# Minibinder variants against a 4Fe-4S Wbl-type domain-containing protein

Target, a 4Fe-4S Wbl-type domain-containing protein: MNQQQILDLYQWAPGICFRHPSKREVPTTHVETIRPAAGGIQDVRACKDCVVAMEEQRQEAAQRHGEPYSPGHLGSAEGGDTRR

Starting binder: SLMERDIREMFDYLKERFGEEEARRIVRRTLKRLAKHLSSEREIIDAFHTIASYFLVWVRKGGKFSSLEEVMEILEAGHELVMARVRARKAAQ

This is the structural model for those sequences.
């Protein structure tokens, strides 16, 4: 699957990337909602470069474990961590 | 607890990636910065968890760090999130 096909799986809106705030407002997609112990709710958004980087790592991990790669789930509740 | 699990996961990642000495240095620096603006141990630990939560979004989503500088950038972003909330709370008083 190429880079653009992966990006097309996500919904994009103007926002601040959590990794690159210096880019200011750019197209971003939701990747997490955090609820820290201090209270409050924070939407965490990522730019296309970050989405591509995270998906590439997930693809490599799936290959190492001999599992099918399933892109498009960065914003899912457990899309990155506890899934087999 | 969830907070303790998150904080431990952040530390373990930093330890594995950069070594224990650097991981401890990063944690101490982060806590020291928070202590300049927060007075209770409970507030400091809760704020540290906000920063850890932010850090773990990248890690848990498969992100990697090319350098310590990239780590410090995401920790700075988390710190600024904490400080924005502290300033808003003080302004409402």
């Amino acid at each position: 699957m190429n880079q653009q096909q992966i990006l097309d799986l996500y919904q994009w809106a103007p926002g601040i990337c959590f990794r690159h705030p210096s880019k200011r407002e750019v197209p971003t997609t939701h990747v997490e909602t955090i609820r820290p112990a201090a209270g409050g709710i924070q939407d965490v958004r990522a730019c296309k470069d970050c989405v591509v980087a995270m998906e590439e790592q997930r693809q490599e991990a799936a290959q190492r474990h001999g599992e099918p790669y399933s892109p498009g789930h960065l914003g899912s509740a457990e899309g990155g961590d506890t899934r087999r | 607890s969830l907070m303790e699990r998150d904080i431990r996961e952040m530390f373990d990642y930093l330890k594995e990636r950069f070594g224990e000495e650097e991981a401890r240095r990063i944690v101490r620096r982060t806590l020291k910065r928070l202590a300049k603006h927060l007075s209770s141990e409970r507030e400091i630990i809760d704020a540290f968890h906000t920063i850890a939560s932010y850090f773990l979004v990248w890690v848990r989503k498969g992100g990697k760090f090319s350098s310590l500088e990239e780590v410090m950038e995401i920790l700075e972003a988390g710190h600024e999130l904490v400080m924005a909330r502290v300033r808003a709370r003080k302004a409402a008083q």

Every structure and outcome here is computed, and none is measured.

## G to V at position 63

Binder G63 sits in a loop and has no steady target contact. With valine there, the variant scores far below the starting design. V63 reaches target M54 and Q57, while binder K61 loses its packing against M54. The loop may need a backbone shape that glycine adopts more easily than other residues.

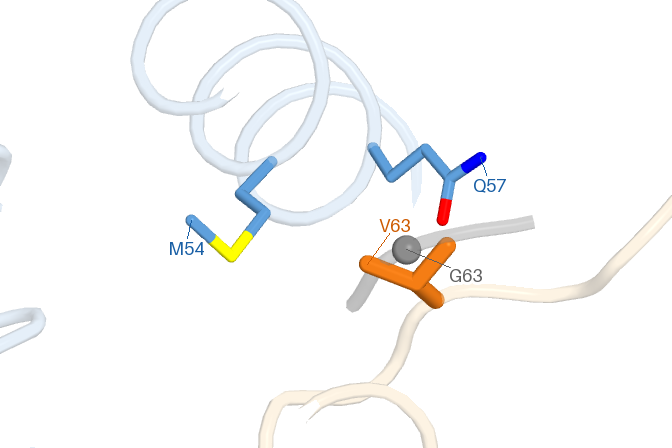
G to V at position 63, with the old residue gray, the new one orange, and target M54 and Q57 blue. In every panel, a dashed line is a polar contact in that particular model; the text counts only contacts that most of the models share.

## K to V at position 64

In the same loop, binder K64 rests against target Q57. Valine is predicted to be advantageous, and this variant becomes the running best. V64 also lies against Q57, so the contacts offer no clear explanation, though a shorter side chain may give up less freedom on binding.

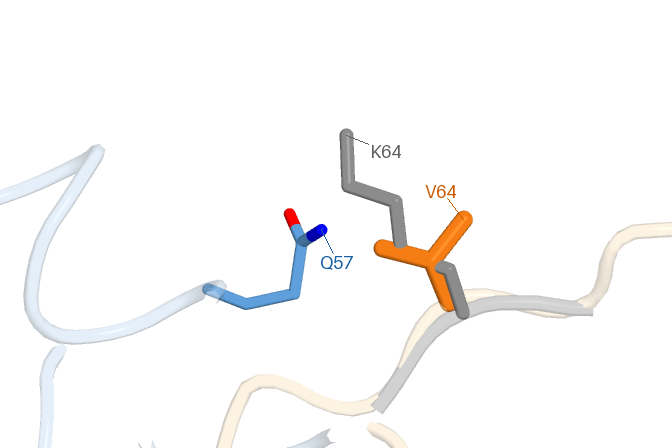
K to V at position 64, beside target Q57.

## K to W at position 61

Binder K61, in helix 3, forms a salt bridge with target E32, hydrogen-bonds to the backbone of target V31 and L74, and touches target M54. The tryptophan variant is expected to be a weaker binder than the running best. The ring spreads over target V31, M54, H73, L74 and nearby glycines and hydrogen-bonds to E32. That probably fails to repay the loss of lysine's charge and backbone bonds.

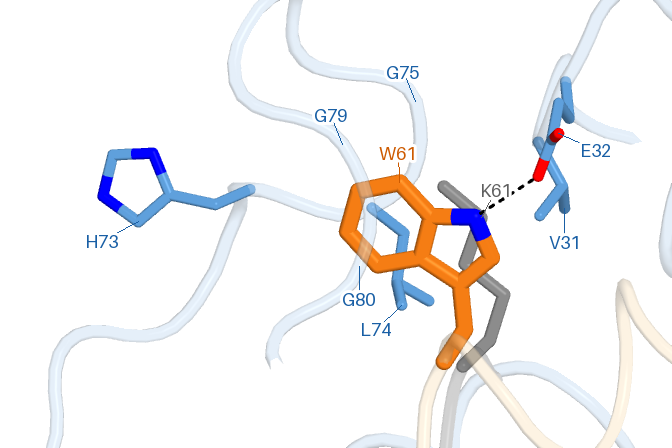
K to W at position 61, among target V31, E32, H73 and L74.

## Y to D at position 54 and K to L at position 61

In helix 3, binder Y54 lies against target F18 and V44, and binder K61 pairs with target E32. Together the replacements are predicted to be severely damaging. The binder shifts, D54 only grazes the target, and L61 meets target V31, M54 and L74 without the salt bridge. Lost aromatic packing and lost charge pairing could both contribute.

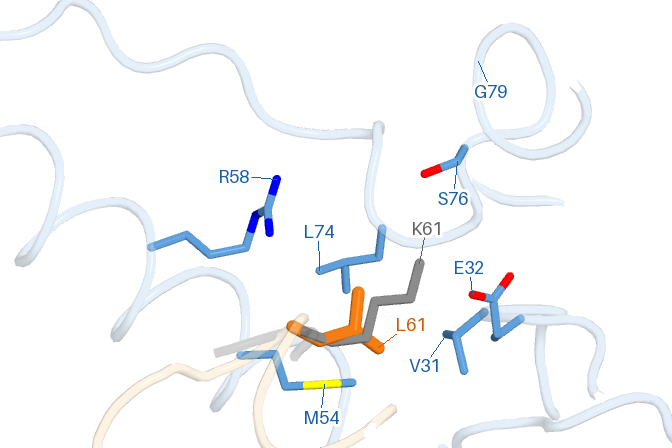
K to L at position 61, near target V31, E32, M54 and L74.

## W to M at position 58 and R to H at position 85

Binder W58, in helix 3, covers target F18, R19, C50 and M54. Binder R85, in helix 4, hydrogen-bonds to target Q42 and the backbone of target G39 and I41. This variant scores far below the running best. M58 retains only F18 and R19, and H85 only Q42. Both smaller side chains seem to lack reach, but their effects cannot be separated.

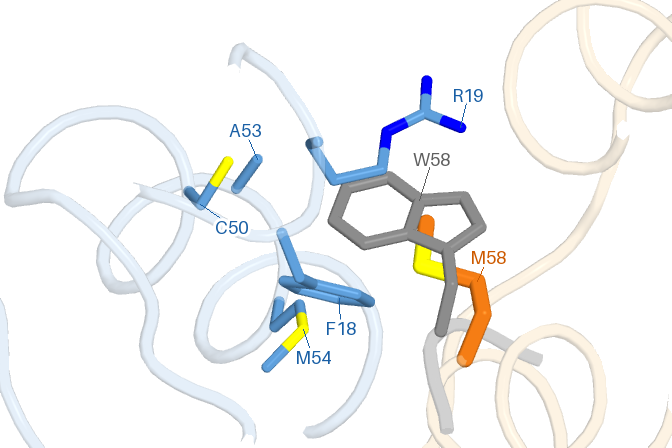
W to M at position 58, with target F18, R19, C50, A53 and M54.

## R to K at position 17

Binder R17, in helix 1, makes no lasting contact with the target. Lysine is predicted to be tolerated, and the running best stands. K17 keeps the positive charge and likewise stays off the interface, which probably explains the similar result.

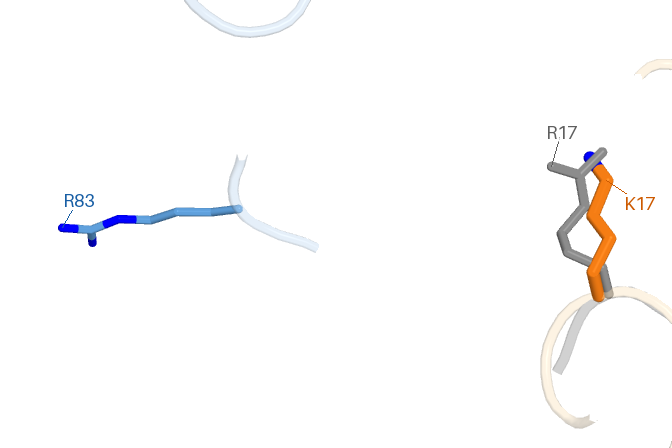
R to K at position 17, with target R83.

## E to Q at position 16

Binder E16, also in helix 1, has no regular partner on the target. The glutamine variant scores about level with the running best and is not kept. Q16 finds no partner either, suggesting that the charge here matters little.

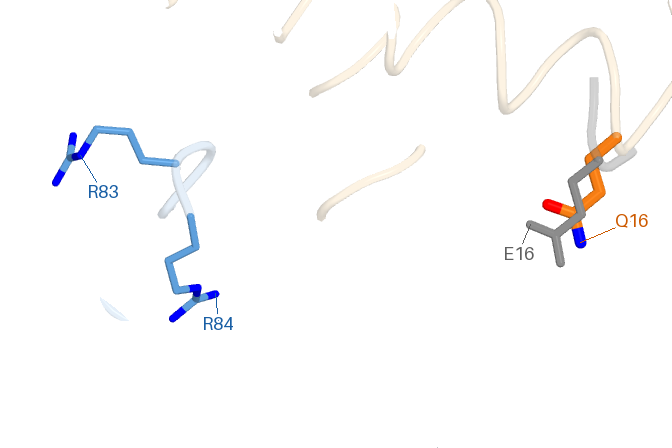
E to Q at position 16, with target R83 and R84.

## V to L at position 57

Binder V57, in helix 3, nestles against target F18, E32 and V44. With leucine, the design is much less likely to bind, by the model. L57 touches the same residues, but binder H49 loses its packing on target P36 and its bond to the backbone of target A37, and binder M3 leaves A37. The extra bulk may lever the helix away from that target loop.

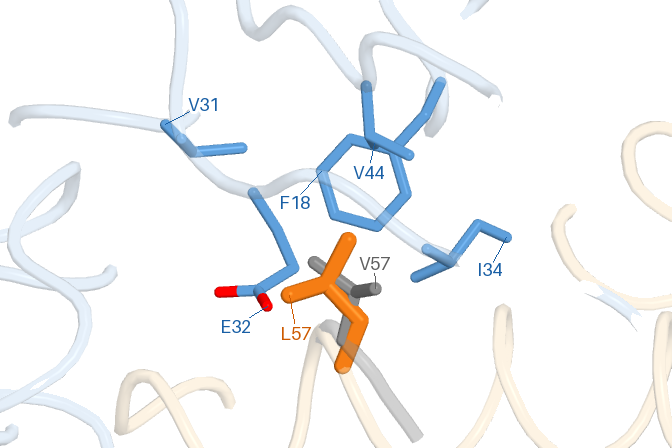
V to L at position 57, facing target F18, E32 and V44.

## E to W at position 73

Binder E73, in helix 4, only brushes target R19. The tryptophan variant scores below the running best. W73 settles against target H20, while binder I74 loses contact with R19. The large ring may gain its contact at the expense of the packing next door.

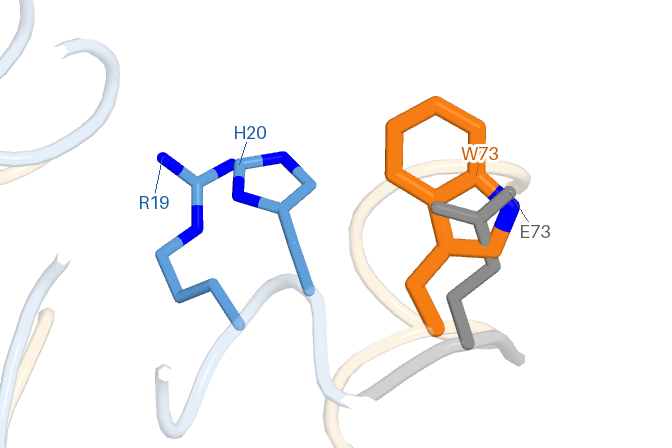
E to W at position 73, beside target R19 and H20.

## V to H at position 57

Binder V57 fits between target F18, E32 and V44. Histidine is predicted to be highly damaging. The model cannot place this binder reliably, so no new contacts can be read. A larger, polar ring plausibly suits this close-fitting, largely nonpolar site poorly.

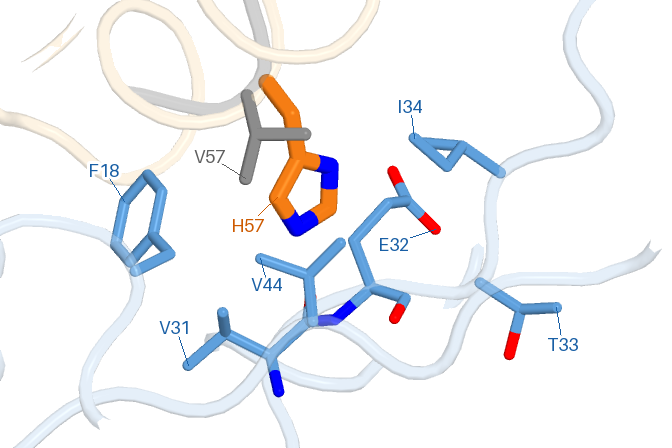
V to H at position 57, overlaid on the earlier design's pose, with target F18, E32 and V44.

## R to K at position 89

Binder R89 lies late in helix 4, without a stable target contact. The lysine variant is about as likely to bind as the running best, by the model, and is not carried forward. K89 is equally unengaged, so this conservative replacement probably has little to disturb.

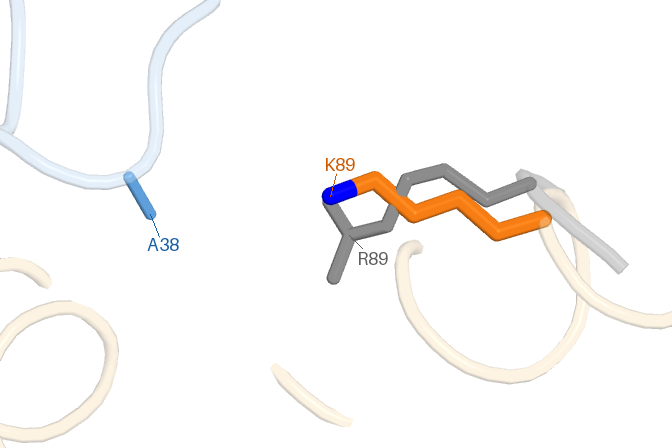
R to K at position 89, with target A38.

## E to D at position 16 and V to E at position 57

Binder E16 is off the interface, whereas binder V57 contacts target F18, E32 and V44. The variant is expected to be a far weaker binder. No dependable bound arrangement emerges. E57 is the likelier cause, since it would put a negative charge beside target E32 and nonpolar side chains, though neither replacement is tested alone.

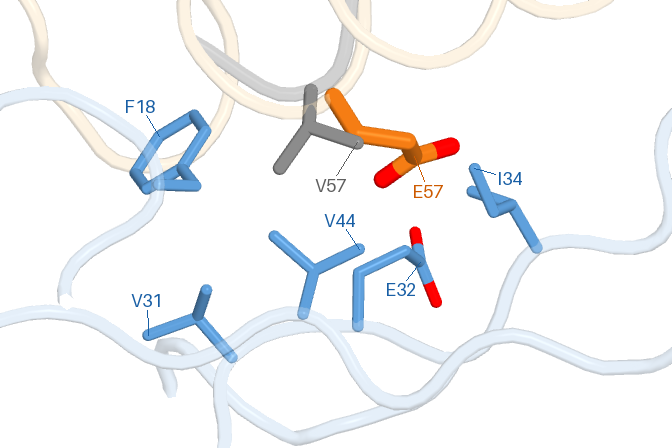
V to E at position 57, overlaid on the earlier design's pose, with target F18, E32 and V44.

## L to N at position 81

Binder L81, in helix 4, leans on target Q42. Asparagine is predicted to be tolerated, leaving the running best unchanged. N81 only skims target I16, F18 and P21, and binder R85 loses its bond to the backbone of target G39. New contacts may compensate: binder Y54 engages target I34 and Q42, and binder E80 meets P21.

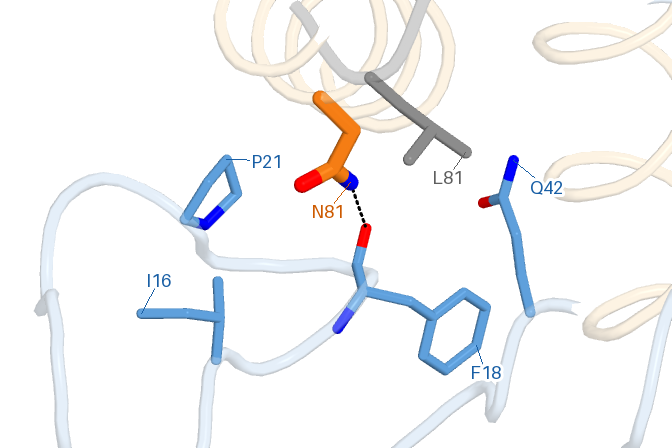
L to N at position 81, near target I16, F18, P21 and Q42.

## W to I at position 58 and A to V at position 77

Binder W58 spans target F18, R19, C50 and M54, and binder A77, in helix 4, touches target P21. The pair scores far below the running best. V77 keeps P21, but I58 falls short of C50 and M54, and binder H49 detaches from target P36 and A37. Losing the broad indole ring is a plausible cause, although V77 may contribute.

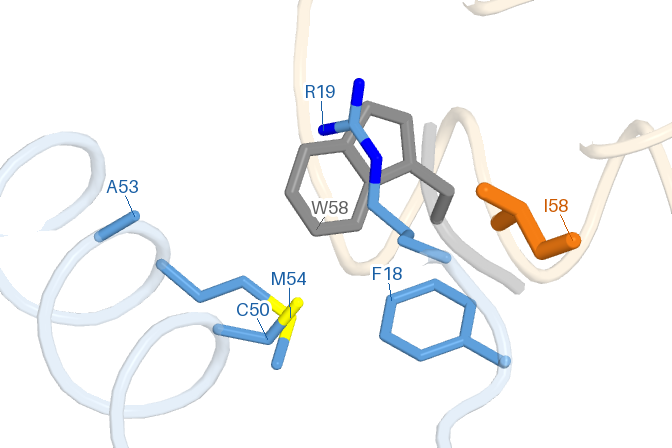
W to I at position 58, with target F18, R19, C50, A53 and M54.

## V to I at position 59

Binder V59, in helix 3, has only a glancing contact with target T82. Isoleucine scores about the same and is not adopted. I59 holds no steady contact, and binder K61 stops packing against target L74. Position 59 seems peripheral enough to accept an extra carbon.

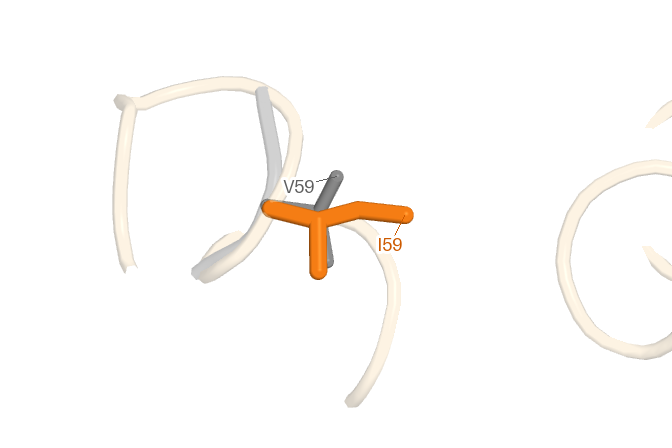
V to I at position 59, with no target residue close enough to draw.

## E to F at position 70

Binder E70, in helix 4, forms a salt bridge with target R19 in the starting design but hardly meets it in the running best. Phenylalanine makes the design much less likely to bind, by the model. F70 lies against R19, and no loss of contact elsewhere explains the drop. A negative charge near that arginine may be worth more than added packing.

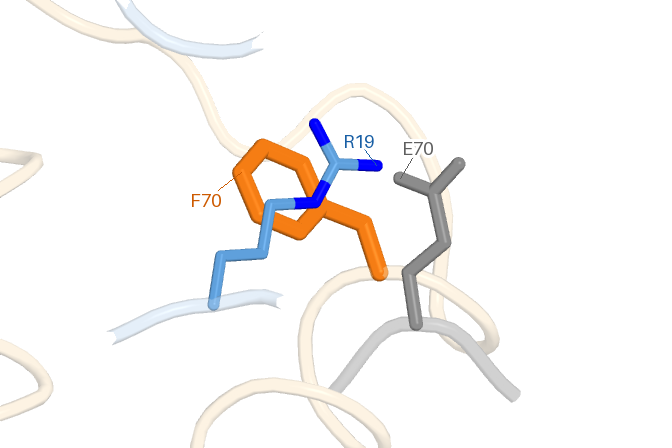
E to F at position 70, beside target R19.

## W to M at position 58 and G to M at position 63

Binder W58 rests on target F18, R19, C50 and M54, while binder G63 just grazes M54. The combination is predicted to be very damaging. M58 gives up C50 and M54, and M63 reaches target M54 and Q57. Touching M54 from the loop apparently does not substitute for the tryptophan, and removing glycine may carry its own cost.

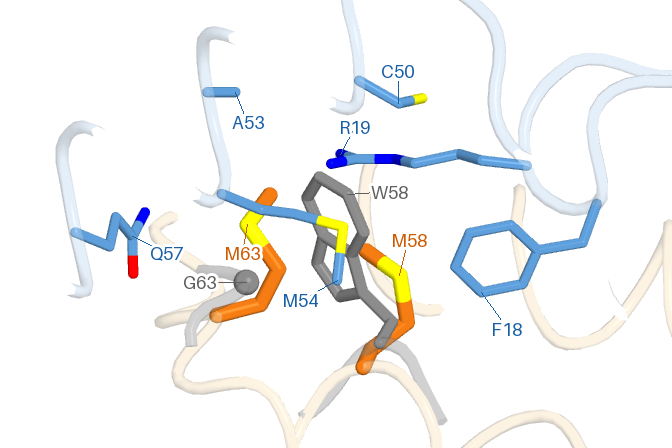
W to M at position 58 and G to M at position 63, with target F18, R19, C50, M54 and Q57.

## H to E at position 37

Binder H37, in helix 2, has no persistent target contact. The glutamate variant scores above the running best and takes its place. E37 also stays off the target. Elsewhere, binder Y54 gains packing on target I34 and a hydrogen bond to target Q42, and binder K61 gains a backbone hydrogen bond with target R58, while binder D46, I74 and L81 lose some packing. The effect is presumably indirect, and the contacts do not explain it.

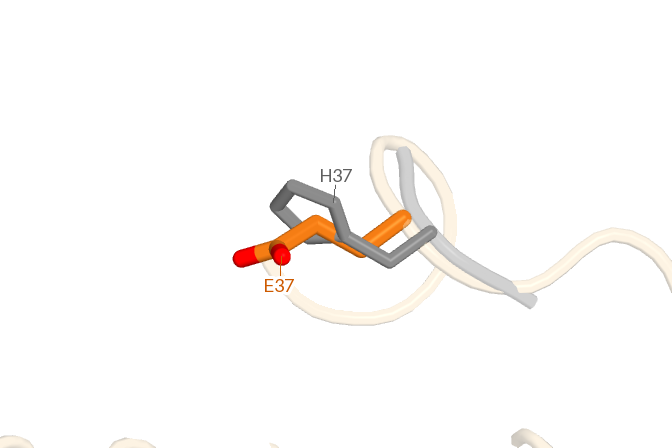
H to E at position 37, with the old binder overlaid on the new pose and no target residue close enough to draw.

## S to L at position 53 and I to M at position 74

Binder S53, in helix 3, touches target I34, and binder I74, in helix 4, touches target R19. This variant is expected to be a stronger binder and becomes the running best. L53 spans target I34 and P36, and M74 reaches target F18 as well as R19. Nearby contacts rearrange, with binder W58 gaining target A53 and binder Y54 leaving F18. Fuller coverage of nonpolar surface is the likely benefit, though neither replacement can be credited alone.

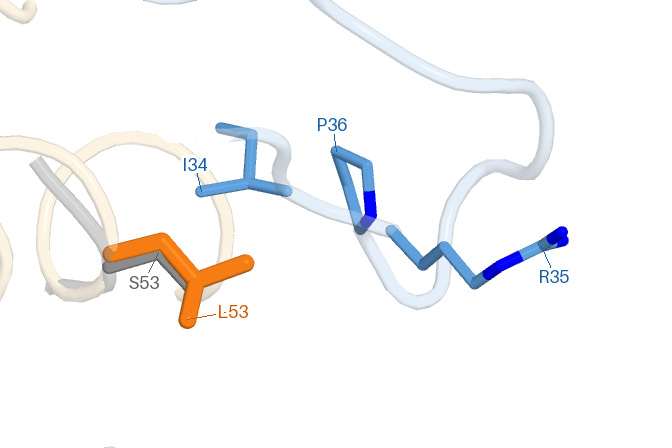
S to L at position 53, beside target I34, R35 and P36.

## The resulting design

The overall best carries H to E at position 37, S to L at position 53, K to V at position 64 and I to M at position 74. It scores far above the starting design, and its interface is predicted with confidence.

Final binder: SLMERDIREMFDYLKERFGEEEARRIVRRTLKRLAKELSSEREIIDAFHTIALYFLVWVRKGGVFSSLEEVMEMLEAGHELVMARVRARKAAQ

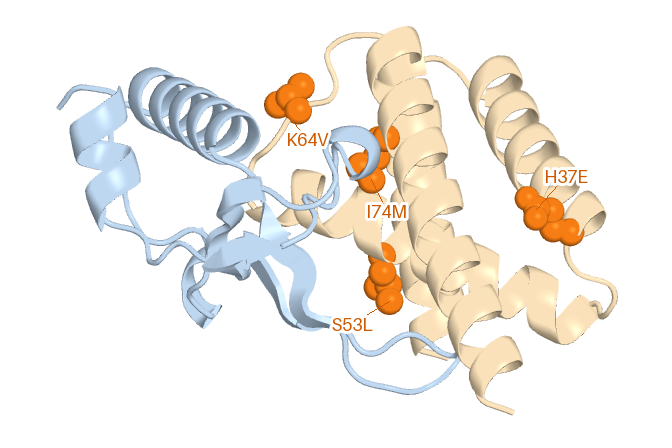
The whole final complex, with the target pale blue, the binder pale orange, and side chains that differ from the start as orange spheres.

## What this target wants from a binder

The predictions favor a helix 3 that fits closely over target F18, I34, V44 and M54. On the binder, this means a compact valine at position 57, a broad tryptophan at 58, and a lysine at 61 that pairs with target E32 and bonds to the target backbone. Binder Y54 adds packing and a hydrogen bond to target Q42.

Around this core, the favored design keeps binder H49 against target P36 and A37, binder R85 bonded to target Q42, and an acidic binder residue at 70 near target R19. The model also prefers binder L53 and M74 as a pair, G63 and V64 in the loop, and E37 away from the interface.

The predictions argue against larger or polar side chains at binder position 57, aromatic replacements at 61, 70 or 73, and bulk at 63. Shrinking binder W58 also looks costly, though it is only tested alongside other replacements. The single replacements tried at binder positions 16, 17, 59, 81 and 89 make little predicted difference.